# Designing a minibinder against a Streptomyces DUF2267 protein

A phenylalanine on a helix near the start of the target chain offers a broad aromatic face to an incoming binder. The target is a DUF2267 domain-containing protein from Streptomyces, and the binder is a helical design of 67 residues. All structures and binding outcomes here are computed, not measured.

Target: MSATHTAEFEHVIHTANIWLKAVSEALETEDRHLAHRVLRTWLHTLRDRLTVDAAANFAAQLPELLRGVYYDGWVPSSVPVKYDRTAFVNRFAQEAMVSTEAVPRIVPAVTDTVRGRLSPGQLDRAMEQLPHGVRTLFEPAPVSA

Starting binder: SMDELIELLYKFFKREFGISKPSFLQVLSSLGVTSEERIKAFAREFKKINGFDENDELVKELVKRLK

Modelled complex:
Amino acid sequence: MSATHTAEFEHVIHTANIWLKAVSEALETEDRHLAHRVLRTWLHTLRDRLTVDAAANFAAQLPELLRGVYYDGWVPSSVPVKYDRTAFVNRFAQEAMVSTEAVPRIVPAVTDTVRGRLSPGQLDRAMEQLPHGVRTLFEPAPVSA
Amino acid sequence: SMDELIELLYKFFKREFGISKPSFLQVLSSLGVTSEERIKAFAREFKKINGFDENDELVKELVKRLK
Repeated sequence: MSATHTAEFEHVIHTANIWLKAVSEALETEDRHLAHRVLRTWLHTLRDRLTVDAAANFAAQLPELLRGVYYDGWVPSSVPVKYDRTAFVNRFAQEAMVSTEAVPRIVPAVTDTVRGRLSPGQLDRAMEQLPHGVRTLFEPAPVSA
Repeated sequence: SMDELIELLYKFFKREFGISKPSFLQVLSSLGVTSEERIKAFAREFKKINGFDENDELVKELVKRLK
């Protein structure tokens, strides 16, 4: 196997790990499995609230390994799944195995992390699809210091 | 064999990312990881970068397959 193939795989794997490390730091945890579950859940709950076209456009911005995670279990014929805020919180907590009380802190923290990893405006395009009650879970109004 | 390596890598990806086997195979396909040589190269990089514990049963099995 040539050095070119090795560098290609290194880049793909390293890029995914950069995102996961950033999520771990945002959650203030060294628990890699928690960070993985939280990011996967964040991706899935966003994906399922998007139209098919918006979900595909967002996916194009993801690192290759995380794009695979993002698409896993996607049922395009059933989207957008119209979660209200309460249903979102309960589903997120169950899938990420976190308390429902932690969801309002966790989701914005992951959102901020993902925004920093994407091209400007790409996350905003996805967020435009969300009703207010759900969007504010991802991007709550700023609170004064 | 190639199939055994793929199954073992899938177990790692399922454990680390919760991905299903069909989605995992699609990721490998999209990366062009479709020959035994490329699967081994990918597995070596995956193991190296993630620094898995050598006492991990999946790691022991992976090392055996990579030799």

That phenylalanine is target Phe9, which initially meets the binder's third helix and the preceding loop. The binder's first helix lies against target Leu20, Arg32 and Leu65. Each variant applies mutations to the best binder so far, called the template, and is compared with it.

## Variant 1

Should I19H, V33I, A41M and I49N together be considered a gain-of-binding variant?

Result: No, predicted binding falls, and the template stays. The variant cannot be placed reliably on the target. Binder Ile19 and Ile49 originally pack against target Gly68 and Ile13, respectively, among other contacts. Making both polar may weaken that packing, though no mutation is isolated.

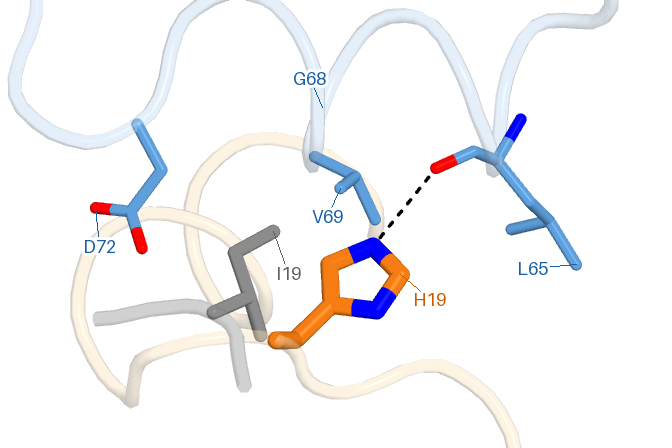
I19H near target Leu65, Gly68, Val69 and Asp72, with the old side chain gray, the new one orange and target residues blue. Only one of the repeated predictions is pictured each time, with dashes for its possible hydrogen bonds; a bond that most other predictions lack is treated as absent in the text.

## Variant 2

Is E16D likely to make the binder stickier?

Result: No, predicted binding is about the same, so the template stands. In the first helix, the shorter acid keeps the salt bridge to target Arg32. A hydrogen bond to target His33 replaces a backbone bond to His36. Either acid seems adequate.

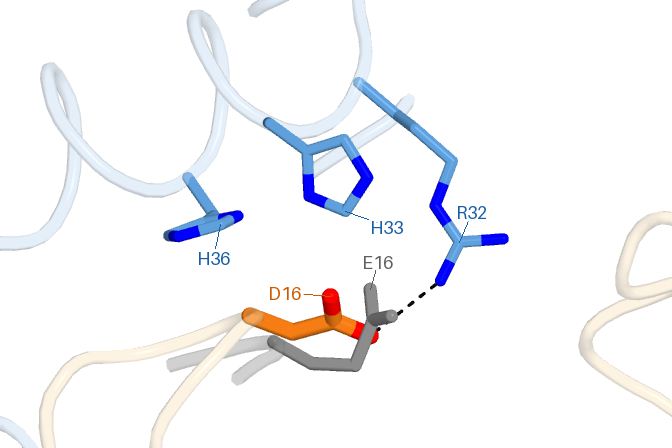
E16D beside target Arg32, His33 and His36.

## Variant 3

Should we expect F42L and I49L to leave binding intact, or change it?

Result: They leave predicted binding intact and are not kept. In the third helix, binder Leu42 still meets target Phe9 but loses Ile13, while binder Leu49 retains target Glu10 and Ile13. These hydrophobic swaps apparently preserve enough packing.

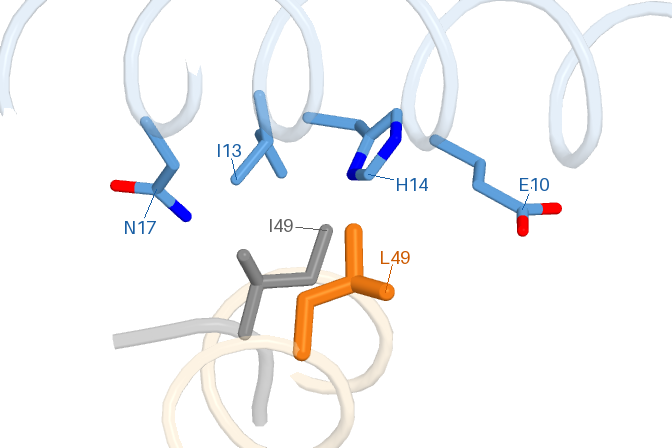
I49L beside target Glu10, Ile13, His14 and Asn17.

## Variant 4

Do F17Y, I19M, F24L and F46V make a gain-of-binding variant?

Result: Yes, predicted binding improves, and this becomes the template. Binder Tyr17 keeps target Leu20, trades Val69 for Leu65 and adds a hydrogen bond to target Asn17. In the adjoining loop, binder Met19 shifts from target Gly68 to Leu65 and Val69. Binder Val46 keeps target Ile13, and position 24 makes no lasting contact. The new bond and hydrophobic packing may both help, but credit belongs to the set.

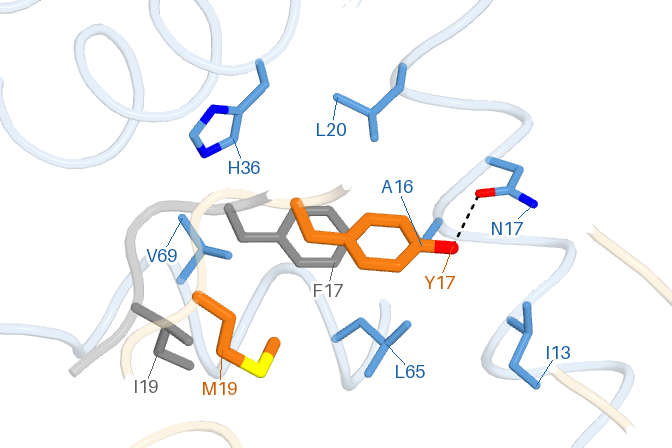
F17Y and I19M among target Asn17, Leu20, Leu65 and Val69.

## Variant 5

Are V33I, A41E, E45Q and I49V likely to make the binder stickier?

Result: Yes, it is predicted to be stickier, and all are carried forward. E45Q removes a negative charge near target Glu10, and the glutamine hydrogen-bonds to the target backbone there. Binder Val49 adds target His14, while binder Ile33 stays on target Phe9. Relieved repulsion may contribute, although binder Glu41 brings a new like charge near target Glu8.

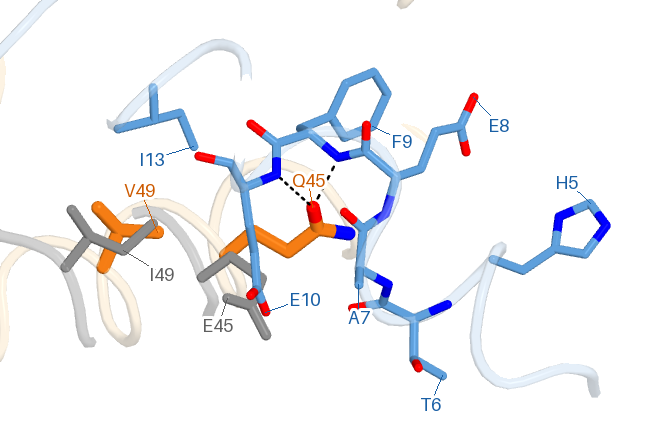
E45Q and I49V facing target Thr6, Phe9, Glu10 and Ile13.

## Variant 6

Will R15K, E16T, L31E and Q45Y leave binding intact, or change it?

Result: They change it, much for the worse in the prediction, and are dropped. No dependable binding arrangement emerges. Threonine cannot form the salt bridge to target Arg32, and L31E puts an acid where leucine packed against target Val12 and acidic Glu64. Either could hurt, as could the bulky binder Tyr45.

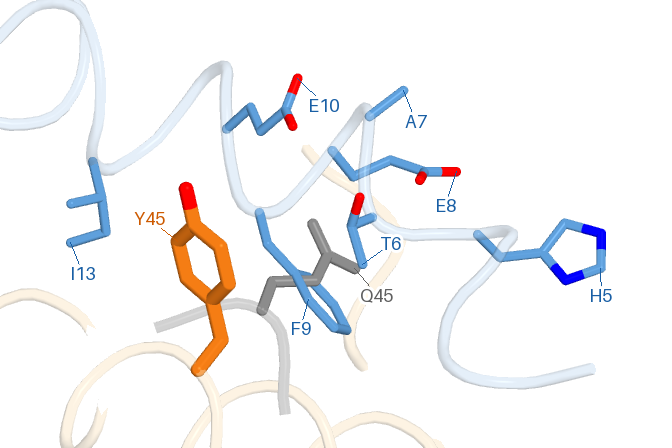
Q45Y near target Thr6, Phe9 and Glu10.

## Variant 7

Should Y17H be considered a gain-of-binding variant?

Result: No, predicted binding drops sharply, and tyrosine stays. The variant's position on the target is uncertain. Binder Tyr17 hydrogen-bonds to target Asn17 and packs against Leu20 and His36. The smaller, more polar histidine probably fills that space poorly.

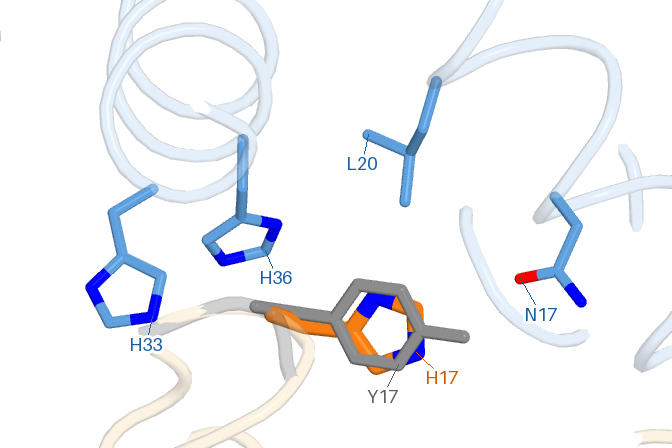
Y17H, overlaid on the template's pose, near target Asn17, Leu20, His33 and His36.

## Variant 8

Are R15Q, V27A, I33L and E41Q likely to make the binder stickier?

Result: No, it is predicted to be far less sticky, so the template stands. Binder Ala27 keeps target Leu65 but loses Gly68, and binder Gln26 leaves target Tyr71 and Asp72. Yet binder Gln41 removes a like-charge pairing and hydrogen-bonds to the backbone of target His5, while positions 15 and 33 keep their partners. The contacts do not readily explain so large a loss.

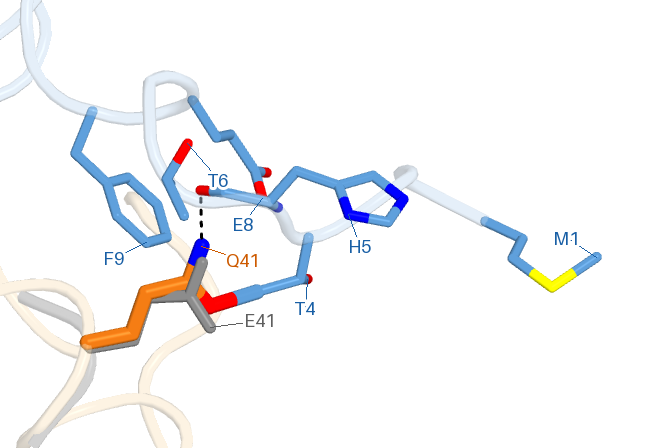
E41Q beside target His5, Glu8 and Phe9.

## Variant 9

Should we expect V46P to leave binding intact, or change it?

Result: Predicted binding becomes far worse, and valine stays. No trustworthy complex is found. Binder Val46 rests on target Ile13 from within the third helix. Proline lacks a backbone NH and probably distorts that helix.

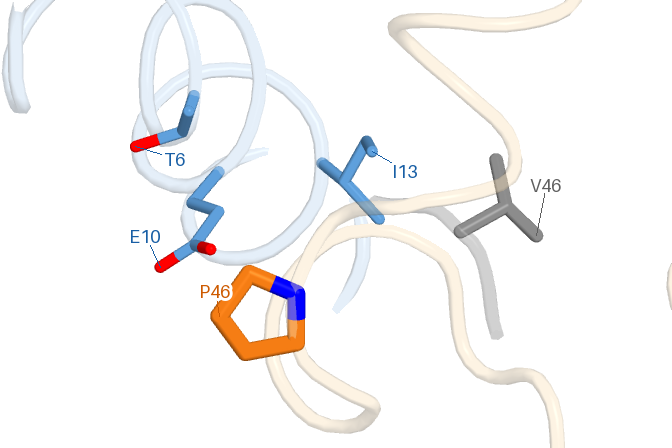
V46P, overlaid on the template's pose, near target Thr6, Glu10 and Ile13.

## Variant 10

Do F12I and R38E make a gain-of-binding variant?

Result: Yes, predicted binding improves, giving a new template. Binder position 38 gives up its salt bridge to target Glu8 and now only grazes Met1, His5 and Phe9. Position 12 has no persistent target contact, but nearby binder Phe13 and Tyr17 regain target Leu65. The first helix may sit better, though neither mutation is tested alone.

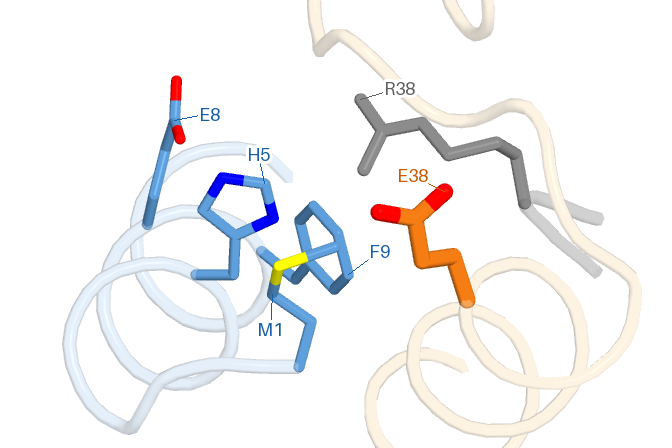
R38E near target Met1, His5, Glu8 and Phe9.

## Variant 11

Is S23G likely to make the binder stickier?

Result: No, it is predicted to be less sticky, and serine stays. In the second helix, binder Ser23 hydrogen-bonds to the backbone of target Gly68 and packs against Asp72. Glycine only brushes Gly68, and those lost contacts may matter in this template.

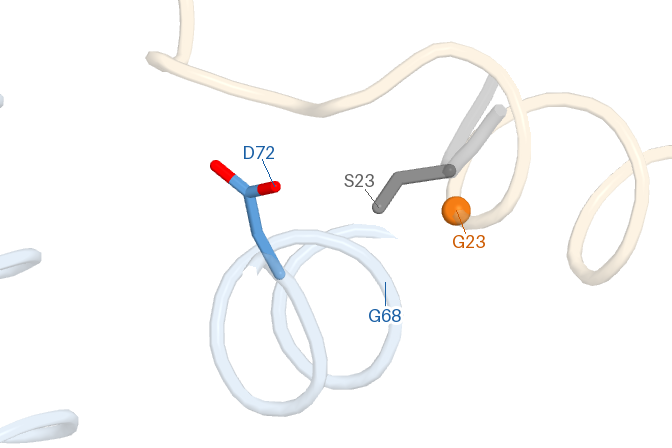
S23G beside target Gly68 and Asp72.

## Variant 12

Will F13I, V27N, Q45N and V49H leave binding intact, or change it?

Result: Predicted binding worsens greatly, and the template stands. The variant finds no convincing place on the target. Binder Phe13 and Val27 cover target Leu65, while binder Gln45 and Val49 lie along the target's Phe9 and Ile13 helix. Polar residues at 27 and 49 may disrupt both patches, but individual effects are unknown.

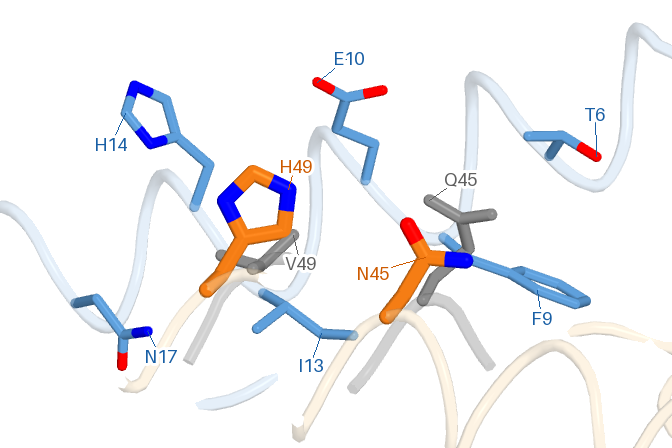
V49H and Q45N near target Phe9, Glu10, Ile13 and His14.

## Variant 13

Should F13M be considered a gain-of-binding variant?

Result: Yes, predicted binding improves, and this becomes the template. Methionine packs against target Leu65 as phenylalanine did, and binder Tyr17 gains target Ala16. The flexible side chain may let the first helix settle more snugly.

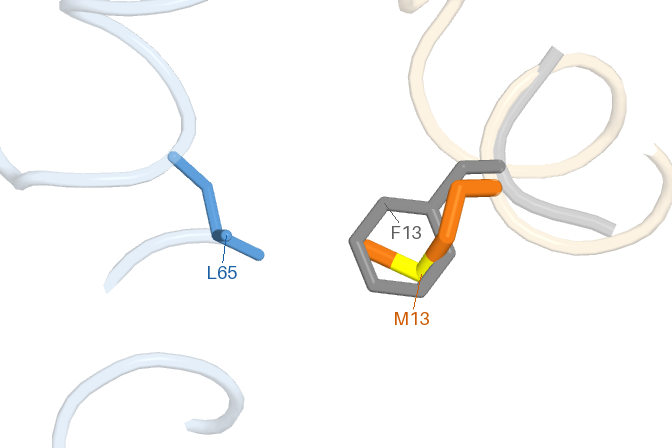
F13M beside target Leu65.

## Variant 14

Are Y17R and I33V likely to make the binder stickier?

Result: No, it is predicted to be much less sticky, and both are discarded. Binder Arg17 keeps target Leu20 and the hydrogen bond to target Asn17, but trades Ala16 and Leu65 for His36. Binder Gly18 also loses its backbone bond to target Arg40. Binder Val33 restores the starting residue and still meets target Phe9, so the charge replacing the ring is the likelier cause.

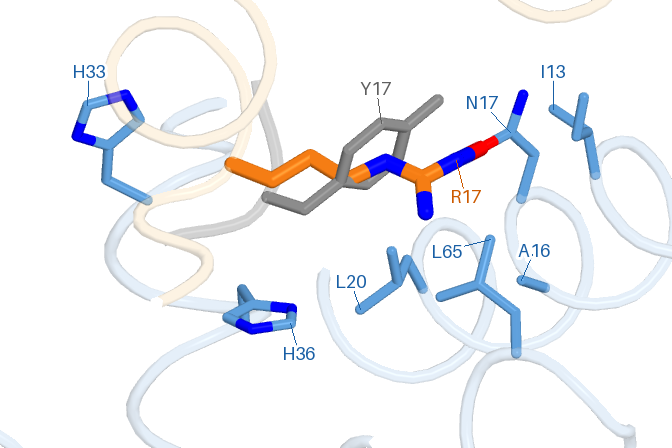
Y17R, with the old binder overlaid on the new pose, near target Ala16, Asn17, Leu20, His36 and Leu65.

## Variant 15

On the current template, should we expect S23G to leave binding intact, or change it?

Result: Predicted binding stays about the same, and serine is retained. The hydrogen bond to target Gly68 is lost again, but this template has no packing between serine and target Asp72 to lose. Binder Leu31 also gains target Glu8. The serine's value seems to depend on context.

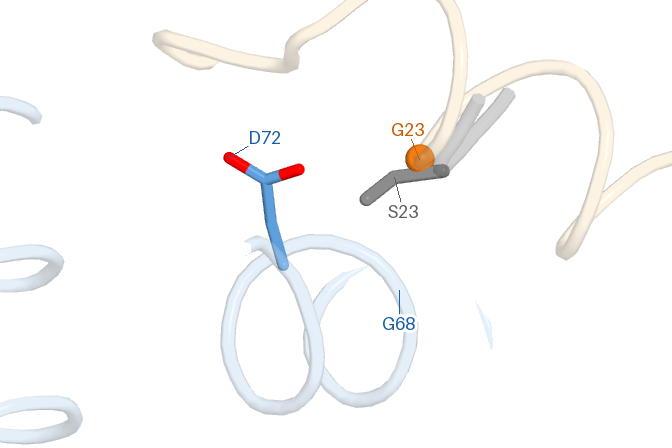
S23G on the current template, near target Gly68 and Asp72.

## Variant 16

Should Q45A be considered a gain-of-binding variant?

Result: No, it is predicted to be neutral and is not kept. Alanine still packs against target Phe9 and Glu10 but loses Thr6, whose backbone gains a hydrogen bond from binder Glu41. The glutamine's amide appears dispensable here.

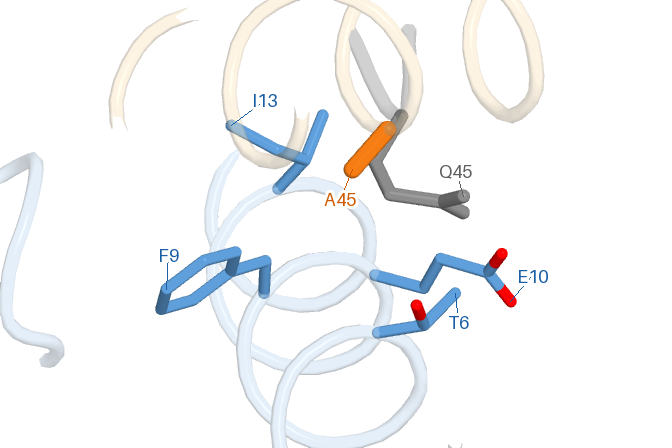
Q45A beside target Thr6, Phe9, Glu10 and Ile13.

## What this target wants

The best design is variant 13, which combines F13M with the mutations of variants 4, 5 and 10. It has a confidently modelled interface and is predicted to bind far better than the start.

Final binder: SMDELIELLYKIMKREYGMSKPSLLQVLSSLGITSEEEIKEFARQVKKVNGFDENDELVKELVKRLK

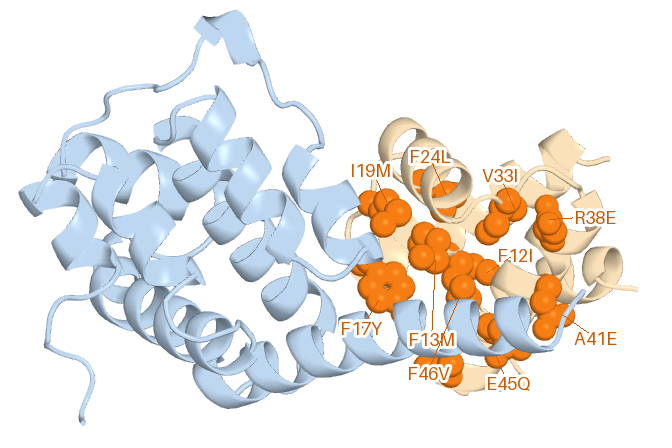
The final complex, with the target pale blue, the binder pale orange and side chains that differ from the start as orange spheres.

The predictions favor hydrophobic cover over two target patches. Leu65 and its neighbors take binder Met13, Tyr17, Met19 and Val27. Phe9 and Ile13 take binder Ile33, Phe42, Val46 and Val49. Position 17 appears to need a large, uncharged ring, with tyrosine also hydrogen-bonding to target Asn17.

Around these patches, the favored designs pair an acid at binder position 16 with target Arg32 and keep position 45 neutral beside target Glu10, where glutamine or alanine serves. Binder Ser23 helps in one context only, and the salt bridge to target Glu8 is expendable.

The predictions argue against histidine at binder position 17 and proline at 46. Less certainly, because these come in combinations, they disfavor arginine at 17 and polar replacements at 19, 27, 31 and 49.